# A nanobody against a group-specific protein from Bacillales

Hydrophobic side chains sit beside charged and polar ones on the helices and loops of this site. How can a binder shield the former from water without leaving the latter buried and unpaired?

The target is a group-specific protein from Bacillales, possibly a single domain of it, and the binder is a 117-residue nanobody. Every complex here is a computer model, so every outcome is a prediction rather than a measurement.

Target sequence: MLTINLDEKQIEKMFLDELKKRLEQLERRHTFWDMKELCRQTCMSENNIKEKFFYDPRFPKYKIGGKWYFPAKECEEFLLTWIKEQPRN

Starting nanobody: DVQLVESGGGVVQPGGSLRLSCVASGYSISVFNIGWYRQAPGKEREKVAHIAWFGFPDYADSAKGRFTISRDESKNTVYLQMNSLRPEDTAAYYCRALFRYSGDDYWGQGTLVTVSS

Folding the sequences together gives this model.
């Protein structure tokens, strides 16, 4: 007879760990970008971003605990406006 | 179901020009970061140029000043205008589309560019 024994606390930990992982993924994708995600979204290096639009007063950025965070929706709106102002070609 | 079809490759003399086209189907190009990669014989595939979903272009050092990436949303097409071609530009050129909301990655079949005298 094969018996599988997992106590309730082990099962609870496994579920909570997976839930935390999924919530972190959703938060990252839907609320704020960090610098790494900003680079991924724009296909630009951090230096290129700083050269081009990081210091534009309209660019939404917040410094929290020594790190920069960027609200995703407002950044998308900024980028769509900003690109129309750039030279074509 | 995303498909990318490249065209415009061929054989040209040094100093010549070619325009590559990448026609996308399945989704609007406005949801992709789209670019061109190339692979010469015996070398690794390398980025040539990219255009972000919001329209910002970026170029590899080897392409700056000679190549221009552009797009036409009404034709769902991305172009690479290649000028002042050199023998070292000889490669298979691939269109790549990256879905901006995920890591999903799509490649075309490639188009061959040969620059020889």
């Amino acid at each position: 007879m094969l018996t599988i024994n997992l106590d309730e606390k082990q099962i609870e930990k496994m579920f909570l760990d997976e839930l935390k992982k999924r919530l972190e993924q959703l938060e990252r994708r839907h609320t704020f970008w960090d610098m790494k995600e900003l680079c991924r979204q724009t296909c630009m290096s951090e230096n290129n971003i700083k050269e081009k639009f990081f210091y534009d007063p309209r660019f939404p950025k917040y410094k929290i605990g020594g790190k920069w965070y960027f609200p995703a929706k407002e950044c998308e709106e900024f980028l769509l406006t900003w690109i129309k102002e750039q030279p074509r070609n | 179901d995303v498909q990318l079809v490249e065209s415009g490759g061929g054989v040209v003399q040094p100093g010549g020009s070619l325009r590559l086209s990448c026609v996308a189907s399945g989704y609007s190009i406005s949801v992709f970061n789209i670019g061109w990669y190339r692979q010469a014989p015996g070398k690794e595939r390398e980025k040539v140029a990219h255009i972000a979903w919001f329209g910002f272009p970026d170029y590899a050092d080897s392409a700056k000043g000679r190549f221009t990436i552009s797009r036409d949303e009404s034709k769902n097409t991305v172009y690479l205008q290649m000028n002042s071609l050199r023998p070292e530009d000889t490669a298979a050129y691939y269109c790549r589309a990256l879905f901006r909301y995920s890591g999903d990655d799509y490649w075309g079949q490639g188009t061959l560019v040969t620059v020889s005298s």

Numbering runs sequentially along each chain, not by an antibody scheme. All replacements are in the binder, and each variant is compared with the baseline, the best design so far.

## F54->Y + G55->S

What does adding hydroxyl groups to CDR2 do?

Result: The variant underperforms in silico and cannot be placed reliably. Binder F54 lies against target T42, L79, W82 and I83, while G55 grazes I83. This largely nonpolar patch may have little room for polar additions, though either replacement could be responsible.

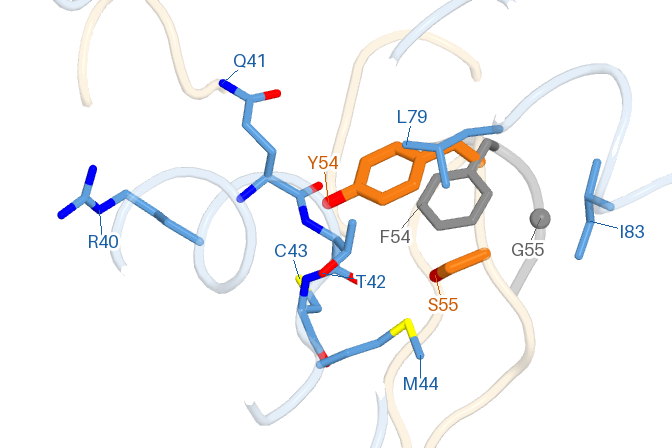
F54->Y + G55->S overlaid on the earlier pose near target T42, L79 and I83, with old side chains gray, new ones orange and target residues blue. These views use one predicted model apiece and draw its polar contacts as dashes; only those that persist from model to model count as bonds in the text.

## V31->R + F56->W

How does a charge in CDR1 fare alongside a larger ring in CDR2?

Result: The pair outperforms the baseline in silico and is carried forward. W56 keeps the phenylalanine's contacts with target M44, K52, W82 and I83 and also reaches Q86. Binder N33 gains a hydrogen bond to the target Q41 backbone, and the binder S102 backbone bonds to target R40. Position 31 makes no lasting contact either way. The broader ring plausibly helps, but its effect is not isolated.

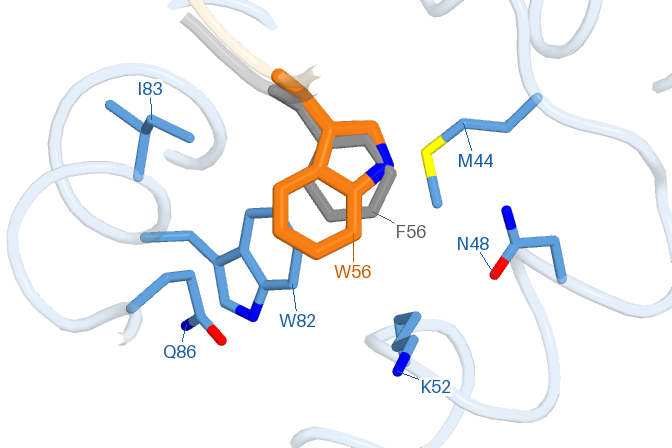
F56->W beside target M44, K52, W82, I83 and Q86.

## W53->I + F54->I

Can branched aliphatic side chains stand in for CDR2 aromatics?

Result: The variant is far inferior by the score, with no dependable pose. In the baseline, W53 hydrogen-bonds to the target Q41 backbone and rests on target E76 and L80. Isoleucine has neither a side-chain donor nor a flat face, so hydrophobicity alone seems insufficient for this pair.

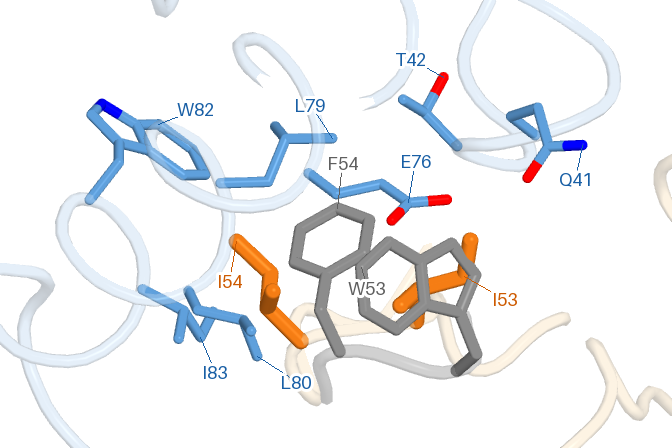
W53->I + F54->I overlaid on the earlier pose near target Q41, L79, L80 and W82.

## R100->Y + Y101->T

What happens when CDR3 trades a positive charge for a ring and shrinks its neighbor?

Result: It underperforms heavily in silico, and its placement is uncertain. Binder R100 forms a salt bridge with target E76, hydrogen-bonds to Q41, and uses its backbone to bond to R40 and Q41. Tyrosine cannot supply that charge. Threonine also removes the ring that binder Y101 lays against target H30.

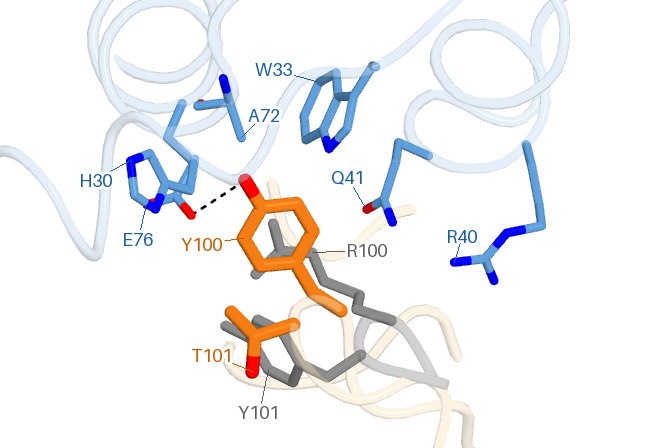
R100->Y + Y101->T near target H30, R40, Q41 and E76.

## W53->K + D58->F

How does CDR2 respond to a new lysine and phenylalanine?

Result: By the score, this variant is much inferior, and no trustworthy complex emerges. Lysine might in principle pair with target E76, but it lacks the ring that covers target L80. Binder D58 has no persistent contact to lose, making W53 the likelier cause.

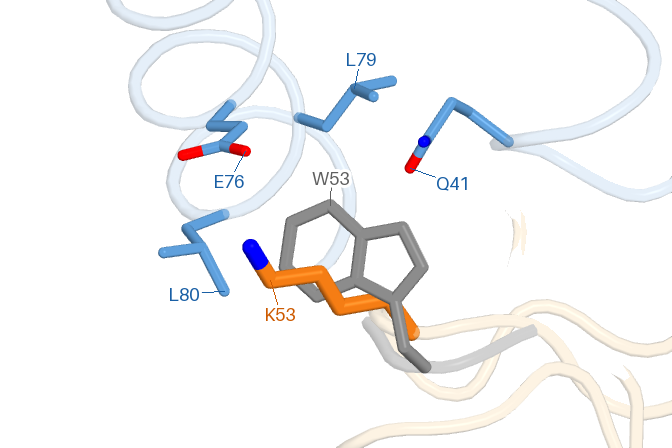
W53->K overlaid on the earlier pose near target Q41, E76 and L80.

## G55->Y + F99->L

What follows from adding a ring to CDR2 and removing one from CDR3?

Result: The combination underperforms in silico, without a reliable pose. Tyrosine may crowd the spot where binder G55 skims target I83. Binder F99 bonds to target R40 through its backbone, which leucine also has, so any effect there is probably indirect.

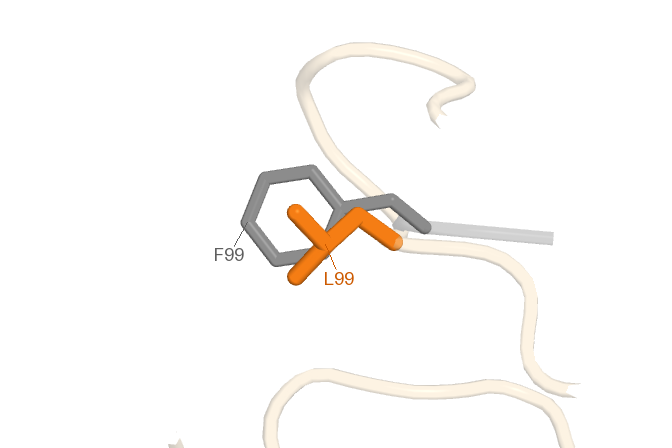
F99->L, with no target residue near enough to draw.

## F54->S + Y101->D

Do small polar residues suit these aromatic positions?

Result: The variant is far inferior by the score and has no convincing placement. Serine cannot cover target L79, W82 and I83 as F54 does, and aspartate removes the ring beside target H30. Both losses may contribute.

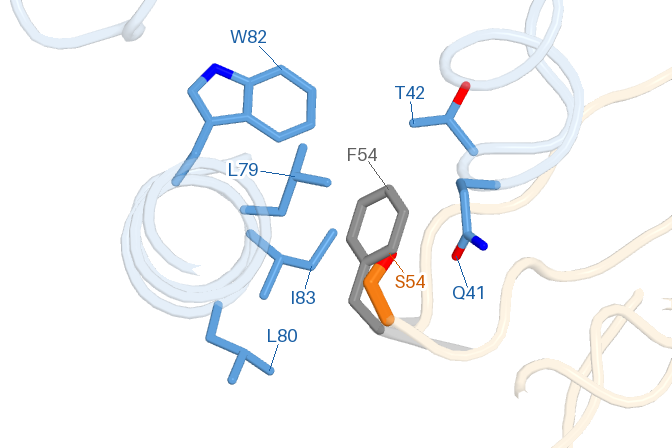
F54->S overlaid on the earlier pose near target L79, W82 and I83.

## A52->V + R100->M

What do a bulkier position 52 and a neutral position 100 bring?

Result: Together they underperform by a wide margin in silico, leaving the pose unresolved. Binder A52 just brushes target T42, where valine may fit poorly. Methionine is long and flexible like arginine but cannot form its salt bridge with target E76.

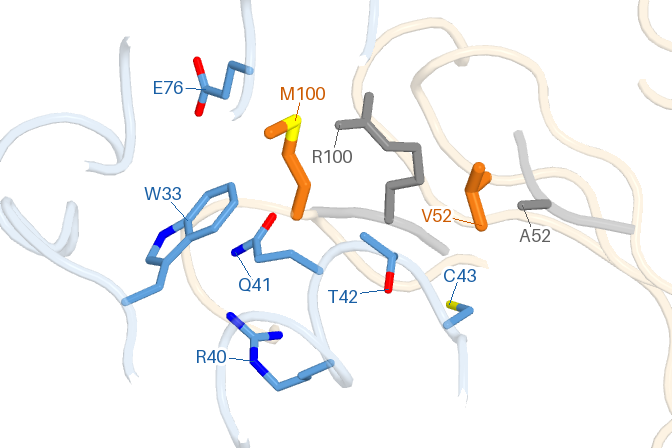
A52->V + R100->M near target Q41, T42, C43 and E76.

## W56->F + F99->H

What if position 56 returns to phenylalanine while position 99 becomes histidine?

Result: The variant is about level by the score, so the baseline stays. F56 still meets target M44, W82 and I83, but not K52 or Q86. H99 only skims target R40, and the hydrogen bonds from binder N33 and S102 disappear. Binder Y101 gains bonds to target R28 and E76, which may compensate.

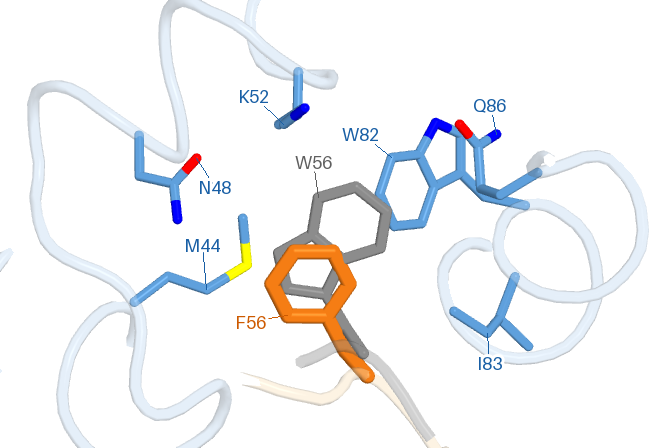
W56->F beside target M44, K52, W82, I83 and Q86.

## R100->M

What does this replacement do alone?

Result: It underperforms in silico, and the binder cannot be positioned with confidence. With nothing else changed, the loss traces to position 100, probably to the missing salt bridge with target E76 and side-chain hydrogen bond to target Q41.

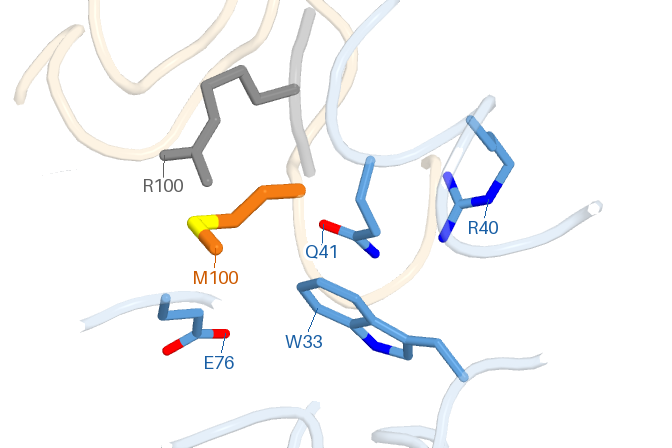
R100->M near target R40, Q41 and E76.

## G103->D + D105->S

Does moving an aspartate along CDR3 matter?

Result: The variant greatly outperforms the baseline in silico and takes its place. Neither position touches the target consistently before or after, so contacts do not explain the gain. Replacing glycine might stiffen the loop, or the relocated charge might suit the target's arginines.

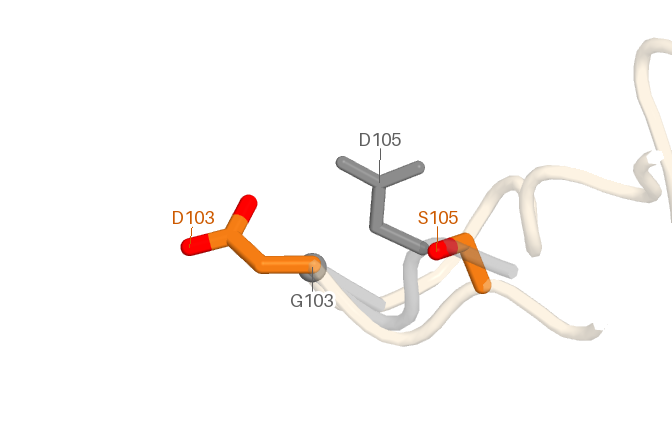
G103->D + D105->S, with no target residue within drawing range.

## R100->M + Y101->P

How does methionine fare with a proline next door?

Result: The pair is far inferior by the score. M100 rests against target R40 and Q41 but loses arginine's hydrogen bonds and salt bridge, and binder F99 loses its bond to R40. Y101 only brushed the target, whereas the P101 backbone bonds to R40. Binder D103 also pairs with R40, and W53 gains a bond to Q41, evidently without making up the deficit.

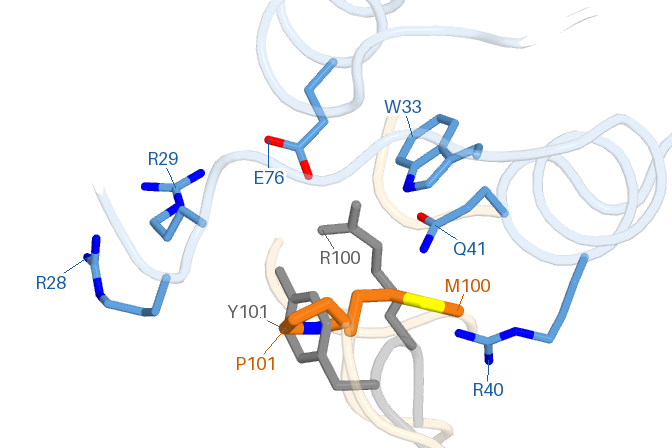
R100->M + Y101->P near target R28, R29, R40, Q41 and E76.

## I29->L + R100->M

What about methionine with a conservative CDR1 replacement?

Result: In silico, the variant underperforms severely. Position 29 stays out of steady contact. M100 retains the backbone bonds to target R40 and Q41, binder R31 takes over pairing with E76, and binder W53 and F99 add contacts with target Q41 and Q25. This suggests that a salt bridge from elsewhere does not substitute for the arginine at 100.

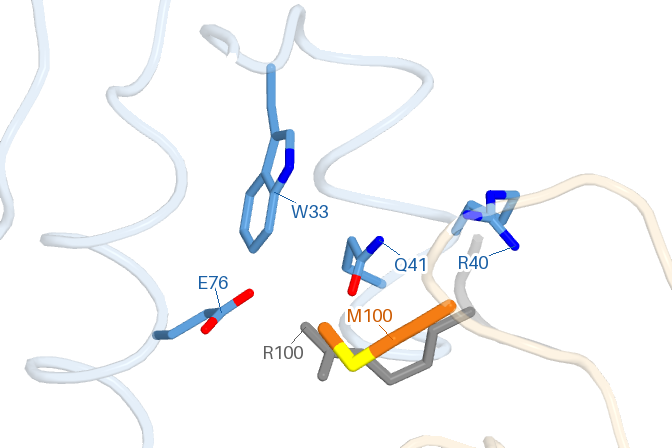
R100->M beside target W33, R40, Q41 and E76.

## R100->M

How does the lone replacement behave on the current baseline?

Result: It is much inferior by the score. M100 leans on target E76 without balancing its charge, and binder positions 99 and 100 lose their hydrogen bonds. New contacts from binder W53 to target L79 and from Y101 to E76 apparently fall short.

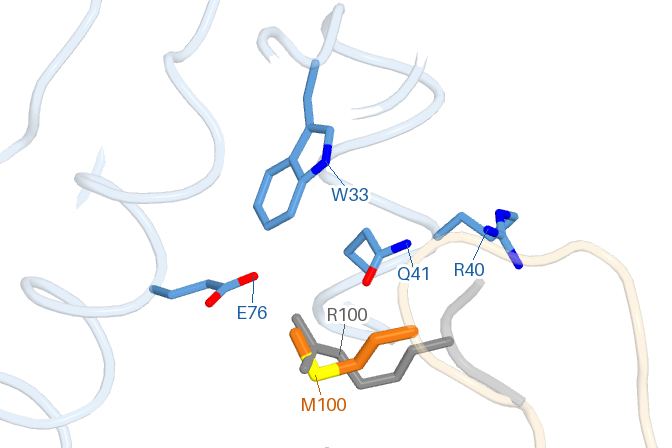
R100->M with target R40, Q41 and E76.

## S30->D + L98->R

What do an acid in CDR1 and a base in CDR3 contribute?

Result: They underperform by a large margin in silico. Neither original residue contacts the target steadily, nor does D30, but R98 comes close to target R40. Binder A52 gains contact with target C43, while N33 loses its bonds to the R40 and Q41 backbone and F99 its bond to R40. Repulsion between the arginines is a plausible cause.

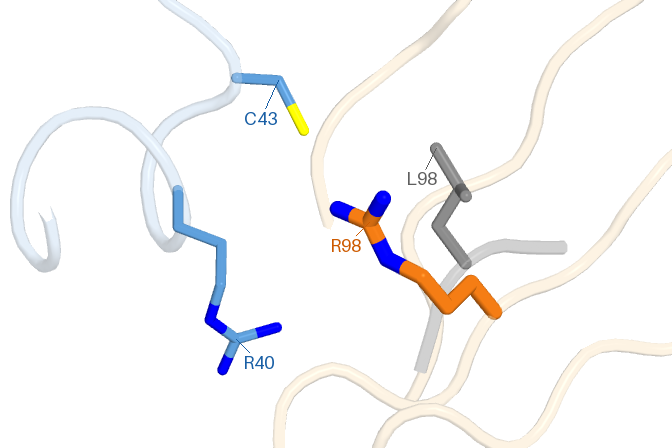
L98->R near target R40 and C43.

## S30->D + R100->M

How does that CDR1 acid combine with methionine?

Result: The score marks this variant as far inferior, and its pose is unreliable. Binder S30 has no regular target partner. Losing the R100 links to target Q41 and E76 could suffice, so the effect of D30 remains unknown.

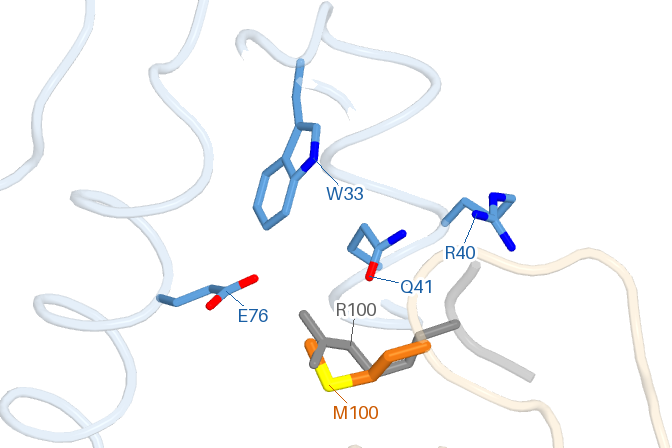
R100->M near target W33, Q41 and E76.

## I34->M

What does an unbranched side chain at this CDR1 position do?

Result: The variant is superior by the score and becomes the baseline. Neither residue makes sustained target contact, but binder A52 now rests against target C43. Position 34 usually faces the nanobody core, so methionine may act by adjusting nearby loops.

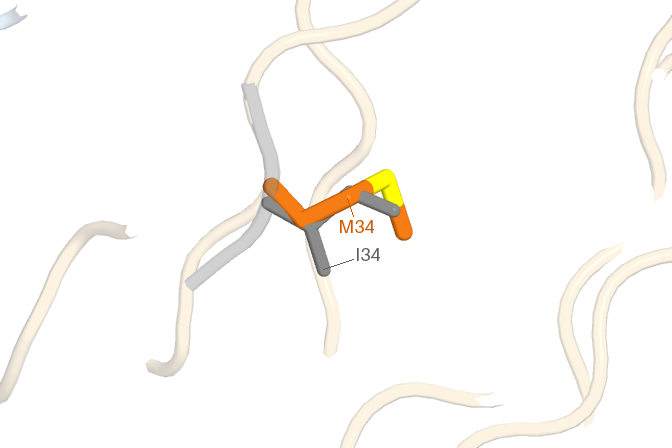
I34->M, with no target residue close enough to show.

## What the predictions favor

The best design carries V31->R + I34->M + F56->W + G103->D + D105->S. It far outperforms the start in silico, with a confidently modeled interface.

Final nanobody: DVQLVESGGGVVQPGGSLRLSCVASGYSISRFNMGWYRQAPGKEREKVAHIAWFGWPDYADSAKGRFTISRDESKNTVYLQMNSLRPEDTAAYYCRALFRYSDDSYWGQGTLVTVSS

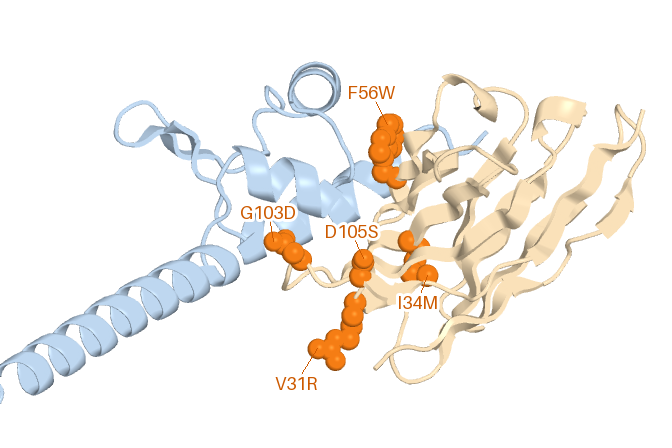
The final complex, with the target pale blue, the binder pale orange and side chains that differ from the start as orange spheres.

The predictions favor an aromatic CDR2: W53 bonding to the target Q41 backbone and covering L80, F54 against target L79, W82 and I83, and a ring at 56 over target M44, W82 and I83. Tryptophan reaches farther there, although a phenylalanine variant ties with it.

Beside this patch, the best-supported preference is arginine at binder position 100, pairing with target E76 and Q41. Binder N33 and the backbones of F99, R100 and S102 supply hydrogen bonds around target R40 and Q41. In the final model, binder N33, H50 and A52 contact target C43, and D103 forms a salt bridge with target R29. Methionine at binder position 34 is also favored, apparently indirectly.

The models argue against removing the arginine at 100. On the weaker evidence of paired replacements, they also disfavor nonaromatic residues at 53 or 54, anything larger than glycine at 55, and a positive charge at 98 near target R40.